How do you hold on to a surface that mixes oily side chains, hydroxyl groups and charges? Nonpolar groups favor burial, while polar groups pay for leaving water unless they find a partner. That was the problem posed by our target, a NifB/NifX family molybdenum-iron cluster-binding protein.

Here is the target: MALRVMKIALPETGGIVSGPGEAEMVRIYETEPSISIIEQYENPALTAPSARGIWMLRSALDRGASTIIVSGIGSHAFEFLEGKGDLYIAAGMGIEEAVENFKSGKLPKLDHPNHQSDHSHNNEQ

And here is the starting binder, a 120-residue nanobody: QVQLQESGGGLVQPGGSLRLSCAASGLTVSFFGMSWYRQAPGKERELVATTLSGIDYIQYADSVKGRFTISRDNAKNTVSLQMNSLKPEDTAVYYCNLFTVRGGRPYNYWGQGTQVTVSS

Predicted structure:
């Protein structure tokens, strides 16, 4: 069975999976012949005056990476990605653990908005 | 040379309307994320509205949702902010901002600001 080549984006800080609006770096992986890093760049969210997580996600999509592994995501960034890519949650994981868990199908996929109710102050203003 | 020029500010009574415009020269607005910010005396600058180029995405501050509308006119190379049902708390200097990242480099431009005053 031939696996489809895909690109995976992973925002991180100091080797730990991070949020798309807060991460210092973004890593791009390619899945064939094995998962390996093909690019690493400074997160454009850090210079964005607003919509920080969305600028990170746009940078990944522009690089052809439509699979995104993050520590968490706000509702606006989730809505932006809807229909454009797949989102996986690796809260508190180091990069190597997150990639390995993705390979083995252990990372939870986020299929629905998880911030539909506004019971508390949202930091993504 | 890149220049952003805001216009449309002024004095208006509560409940009134104003339309702000930001005309850009030296760049093409359709290549940028476009935002309006405001700063009231003694307060920090805050995001009011933003729209991203090439994608159908708009975000508003909670305090202005349903009253303000951001729009873009690519033919005139402008972005606008329609402000309805204005309140005294909307009094501020309003700034146009264009931002993008190209080839890993940020490009971030600000206008000079236009005053909006809502007072009886």
């Amino acid at each position: 069975m031939a696996l489809r080549v895909m690109k995976i984006a992973l925002p991180e800080t100091g080797g730990i999976v991070s949020g798309p609006g807060e991460a210092e770096m973004v890593r791009i992986y390619e899945t064939e012949p094995s998962i390996s890093i093909i690019e690493q760049y400074e997160n454009p969210a850090l210079t964005a005056p607003s919509a920080r997580g969305i600028w990170m996600l746009r940078s990944a999509l522009d690089r052809g990476a439509s699979t995104i592994i993050v520590s968490g995501i706000g509702s606006h960034a989730f809505e932006f990605l809807e229909g454009k890519g797949d989102l996986y949650i690796a809260a508190g994981m180091g990069i190597e653990e997150a990639v390995e868990n993705f390979k083995s199908g252990k990372l939870p996929k986020l299929d629905h908005p998880n911030h539909q109710s506004d019971h508390s102050h949202n930091n993504e203003q | 040379q890149v220049q952003l020029q805001e216009s449309g500010g002024g004095l208006v009574q509560p409940g009134g309307s104003l339309r702000l415009s930001c005309a850009a020269s030296g760049l093409t607005v359709s290549f940028f994320g476009m935002s309006w910010y405001r700063q009231a005396p003694g307060k920090e600058r805050e995001l009011v509205a933003t729209t991203l180029s090439g994608i159908d995405y708009i975000q508003y501050a909670d305090s202005v949702k349903g009253r303000f509308t951001i729009s873009r006119d690519n033919a005139k190379n402008t972005v606008s902010l329609q402000m309805n049902s204005l309140k005294p708390e909307d009094t501020a200097v309003y700034y146009c901002n264009l931002f993008t990242v190209r080839g890993g480099r940020p490009y971030n431009y600000w206008g000079q600001g236009t005053q909006v005053t809502v007072s009886s």

Numbering runs sequentially along each chain, with no antibody scheme. All structures and binding effects here were computed and would need experimental confirmation. Each variant was built on, and compared with, the best design so far, which I'll call the reference.

## T100I

Here's what T100I did to this binder: it greatly raised predicted affinity. The starting design had no reliable pose, whereas this variant docked with I100, in CDR3, grazing the target's W55. So light a contact hardly explains the gain, though isoleucine may have helped shape the loop. This became the reference.

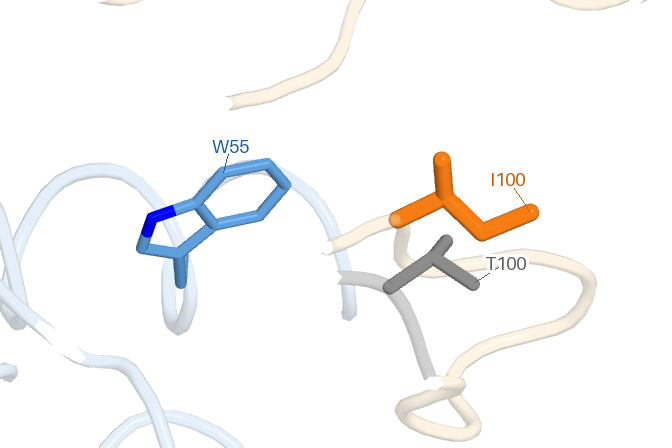
T100I beside the target's W55, with the old side chain gray, the new one orange and target residues blue. Only one of the repeated predictions is pictured each time, with dashes for its possible hydrogen bonds; the discussion ignores those that don't recur across predictions.

## Y57R

In the Y57R variant, predicted binding was far weaker than in the reference. The CDR2 tyrosine had rested against the target's S50, A51 and H76 and hydrogen-bonded to the backbone of A51. With arginine, the model found no convincing pose. A flexible, charged chain was probably a poor substitute for that flat ring, and Y57 stayed.

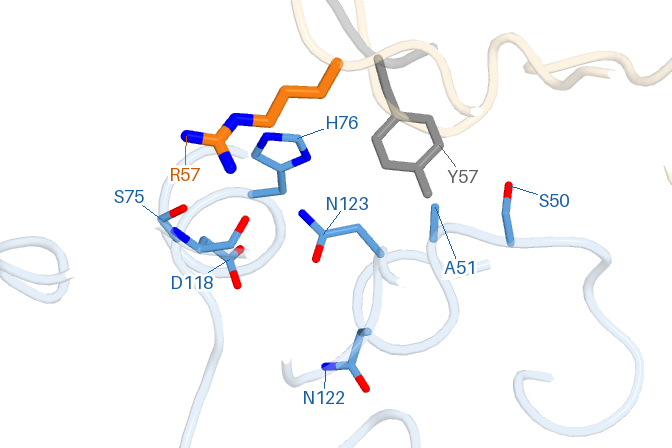
Y57R laid onto the earlier design's pose, near target residues including S50, A51 and H76.

## G104S

Against the reference, G104S came out positive for computed binding. The CDR3 glycine had only skimmed the target's Y41, P44, S59 and R63. Serine packed against Y41 and hydrogen-bonded to R63, plausibly giving the loop a small polar anchor. Elsewhere, binder Y37 met target P49, and binder I55 and Y57 met target I54. The substitution was carried forward.

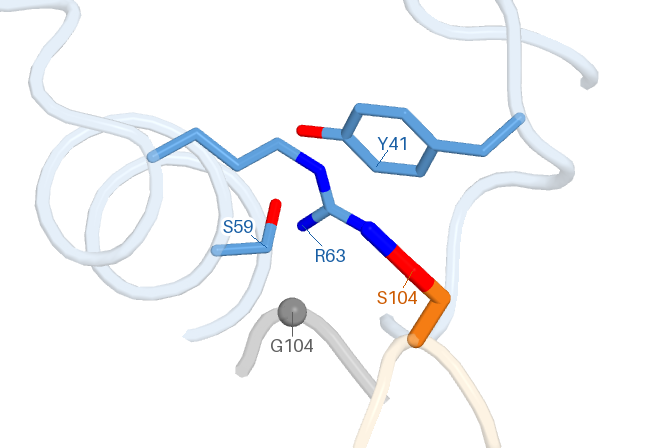
G104S with the target's Y41, S59 and R63.

## T50H

Here's what T50H did: it sharply lowered predicted affinity. The binder's T50, in CDR2, had sat against the target's S50, and histidine left no trustworthy pose. The ring may have been too bulky for that spot, so threonine remained.

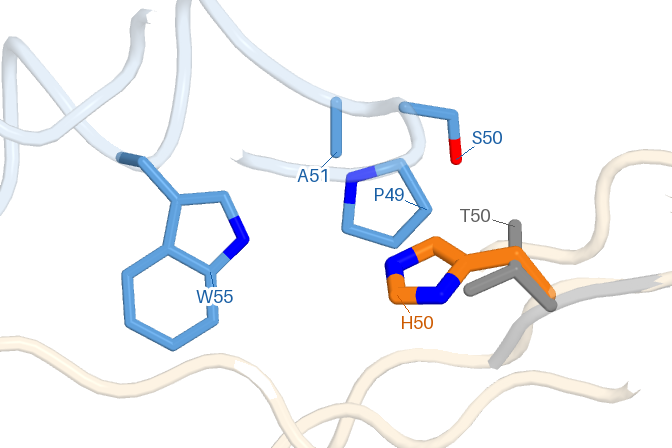
T50H laid onto the earlier design's pose, with the target's P49, S50, A51 and W55.

## S35Y

In the S35Y variant, modelled binding was weaker than in the reference. The CDR1 serine had just brushed the target's P49. Tyrosine packed on P49 and hydrogen-bonded to W55, while binder Q59 gained a hydrogen bond to target H76. Notice that added contacts did not guarantee a better design, and here they leave the loss unexplained. S35 stayed.

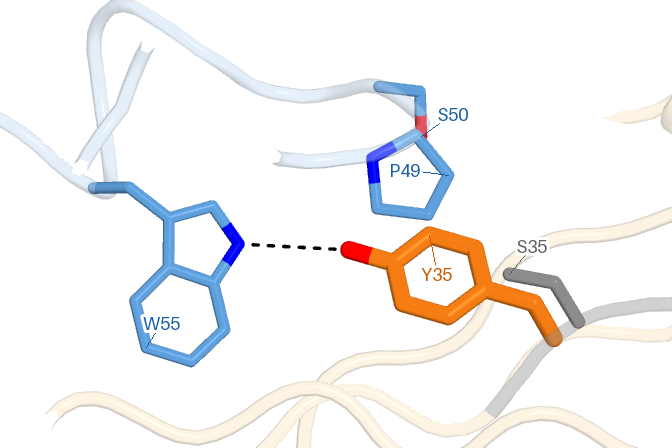
S35Y with the target's P49, S50 and W55.

## N108T

The computed outcome for N108T was positive for binding. The CDR3 asparagine had lightly touched the target's T47, and threonine made no lasting target contact. Any benefit was presumably indirect, perhaps through loop conformation. T108 joined the reference.

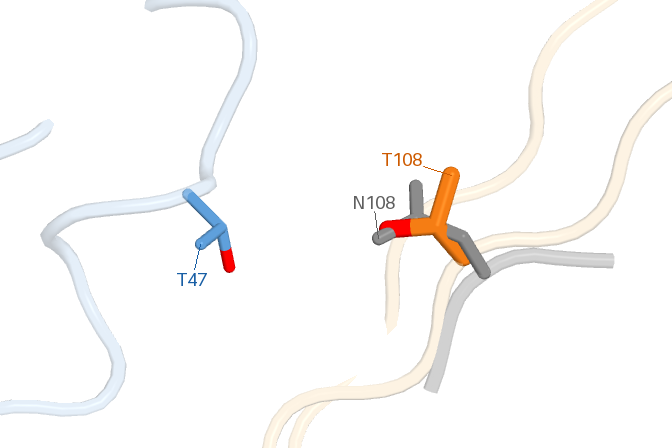
N108T with the target's T47.

## I100T

Here's what the reversal I100T did: it lowered predicted affinity. Both residues only grazed the target's W55, but the variant lost a hydrogen bond between binder Y57 and target S50. That suggests position 100 influenced how the rest of the binder sat. Isoleucine was retained.

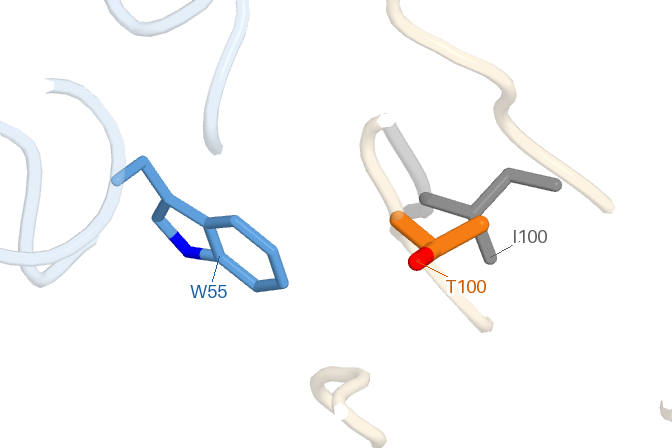
I100T with the target's W55.

## S104G

In the S104G variant, binding was predicted to be far weaker than in the reference. Serine's packing on the target's Y41 gave way to a faint touch on R63. Binder T50 gained a hydrogen bond to target S50, while Y57 lost its own. This supported the idea of serine as an anchor, and it stayed.

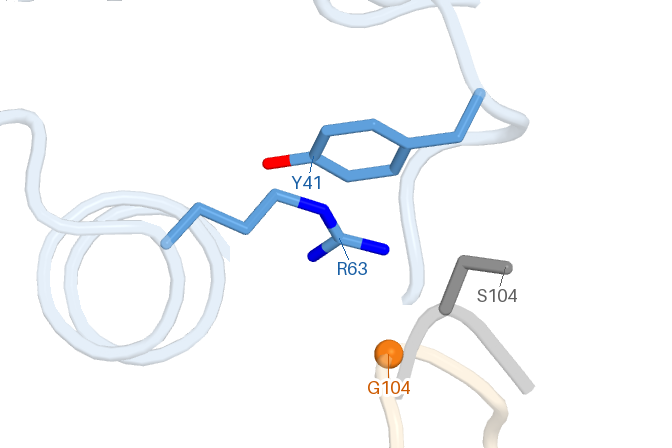
S104G with the target's Y41 and R63.

## F31L+F32Y+G33E

Compared with the reference, F31L+F32Y+G33E was positive for computed binding. In CDR1, L31 kept phenylalanine's contacts with the target's W55, R58 and F80 but gave up I54. Position 32 still only skimmed W55. Where glycine had offered little, E33 packed on P49, S50 and W55 and hydrogen-bonded to W55 and to both the side chain and backbone of S50.

Elsewhere, binder Q59 and V101 gained packing on target N122 and S59, respectively, and the G103 backbone bonded to target R63. Binder I55 and Y57 let go of target I54. Glutamate looked important, but this variant alone could not apportion credit. All three substitutions were carried forward.

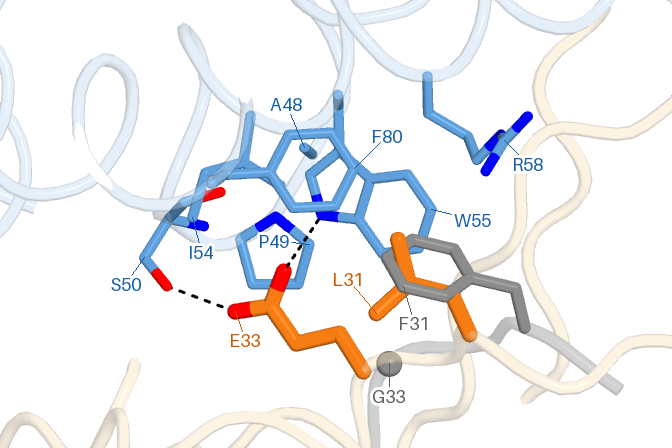
F31L and G33E with target residues including P49, S50, W55, R58 and F80.

## Y32F+S104G+R105S

Here's what Y32F+S104G+R105S did: it left predicted affinity about unchanged. Position 32 still grazed the target's W55, and position 105 lost a light touch on P44. S104 had been packing on target Y41, S59 and R63, with hydrogen bonds to R63 and the S59 backbone. Glycine instead bonded through its own backbone to D62 and R63, which may have offset those losses and others at binder Q59, V101 and G103. Serine was evidently dispensable in this combination, but the reference stood.

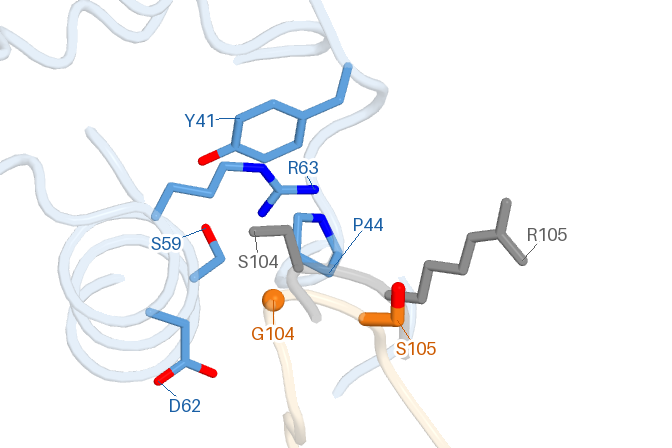
S104G and R105S with the target's Y41, P44, S59, D62 and R63.

## S104Q

In the S104Q variant, modelled binding was weaker than in the reference. Glutamine packed on the target's R63 but lost serine's hydrogen bonds and its contacts with Y41 and S59. Binder Q59 also parted from target N122. The longer side chain probably put its polar group out of register, so S104 remained.

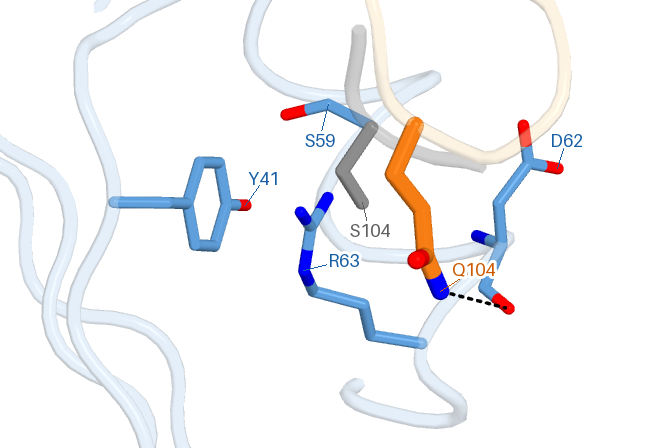
S104Q with the target's Y41, S59, D62 and R63.

## E33G

Against the reference, E33G was negative for computed binding. Glutamate's packing and hydrogen bonds around the target's P49, S50 and W55 shrank to a brush with W55. Binder L47, Y57 and Q59 also lost interactions with target P49, S50 and N122, respectively. This isolated a contribution from E33, which was kept.

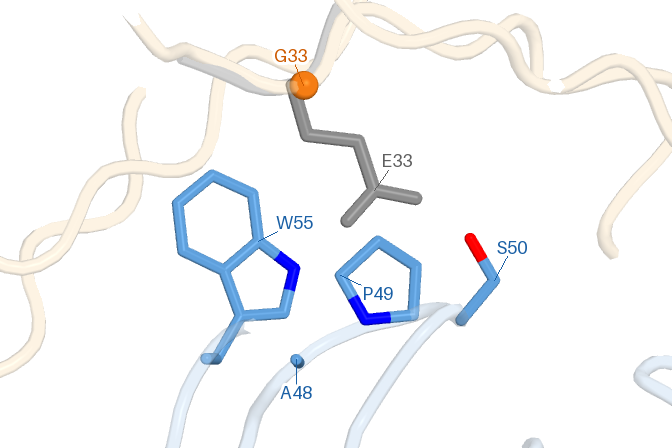
E33G with the target's A48, P49, S50 and W55.

## L52I

Here's what L52I did: it kept predicted affinity roughly level. In CDR2, leucine had lain against the target's A51 and I54, while isoleucine leaned on W55. Binder E33, I55 and Q59 each lost some packing. One hydrophobic contact apparently stood in for another, and L52 stayed.

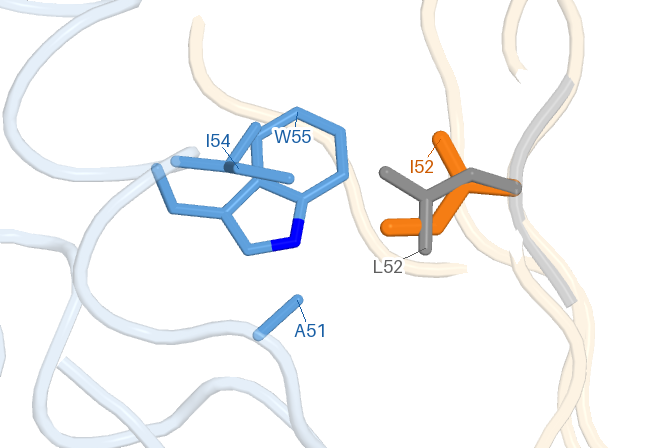
L52I with the target's A51, I54 and W55.

## E33V

In the E33V variant, predicted binding was far weaker than in the reference, and no dependable pose emerged. Valine could not supply glutamate's hydrogen bonds to the target's S50 and W55. But neither could glycine, which still docked, so valine's branched shape may have added a clash. Glutamate remained.

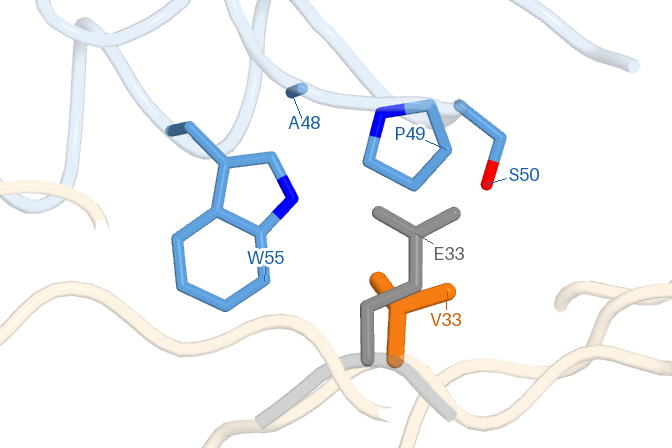
E33V with the target's A48, P49, S50 and W55.

## Y57K

The computed outcome for Y57K was strongly negative for binding. Tyrosine had packed on the target's S50, A51 and H76, hydrogen-bonding to S50 and the A51 backbone. Lysine, like arginine, gave no credible pose. Losing the ring, adding positive charge, or both could have been responsible. Y57 was retained.

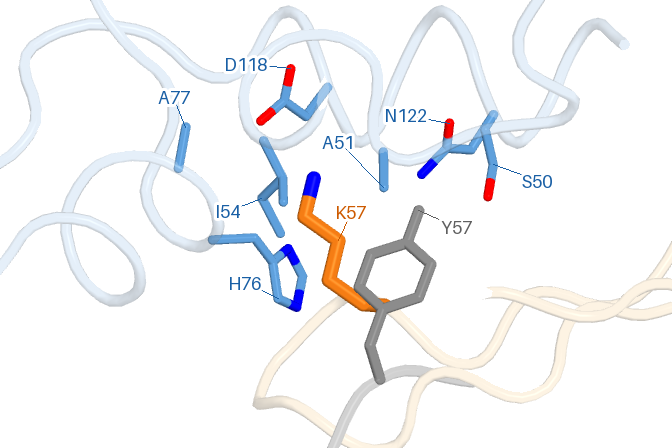
Y57K laid onto the earlier design's pose, near target residues including S50, A51 and H76.

## E33D+T50D+F99D

Here's what E33D+T50D+F99D did: it drastically lowered predicted affinity, leaving no reliable pose. It shortened E33, put a charge at binder position 50 beside the target's P49 and S50, and removed the CDR3 ring that had covered target T47, A48, P49 and W55. Clustered carboxylates would likely be costly to bury there, though no single substitution could be blamed. None was kept.

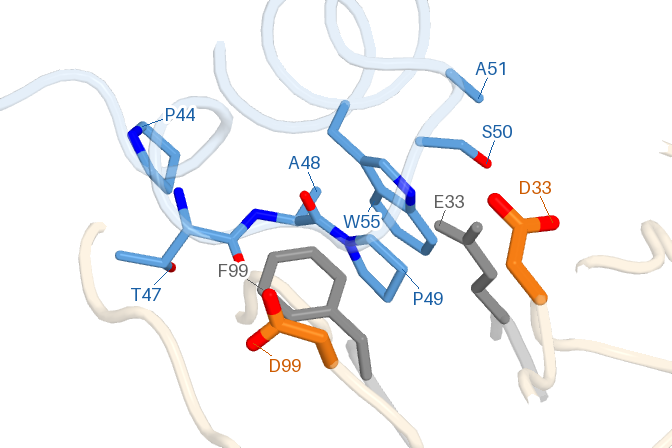
F99D and E33D laid onto the earlier design's pose, with target residues including T47, A48, P49, S50 and W55.

## What this target wants

The best design carried F31L+F32Y+G33E+T100I+G104S+N108T. It had a confidently modelled interface and far better predicted binding than the start.

Here is its sequence: QVQLQESGGGLVQPGGSLRLSCAASGLTVSLYEMSWYRQAPGKERELVATTLSGIDYIQYADSVKGRFTISRDNAKNTVSLQMNSLKPEDTAVYYCNLFIVRGSRPYTYWGQGTQVTVSS

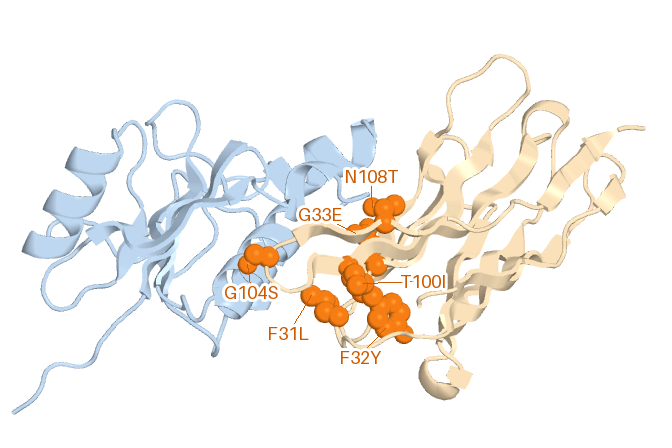
The final complex, with the target pale blue, the binder pale orange and side chains that differ from the start as orange spheres.

So what did the predictions favor? They favored hydrophobic cover around the target's W55, supplied by binder L31, F99 and V101, with L52 and I55 nearby on target I54 and F80, respectively. Leucine and isoleucine served about equally at binder position 52. Isoleucine at 100 and threonine at 108 were preferred despite little or no direct contact.

They also favored well-placed hydrogen bonds: glutamate at binder position 33 for target S50 and W55, tyrosine at 57 for target S50 and A51, and a small residue at 104, most consistently serine, for target R63.

The predictions argued against long cations at binder position 57, large rings at 35 and 50, valine or glycine at 33, glutamine at 104, and clustered aspartates facing the target's P49 and W55.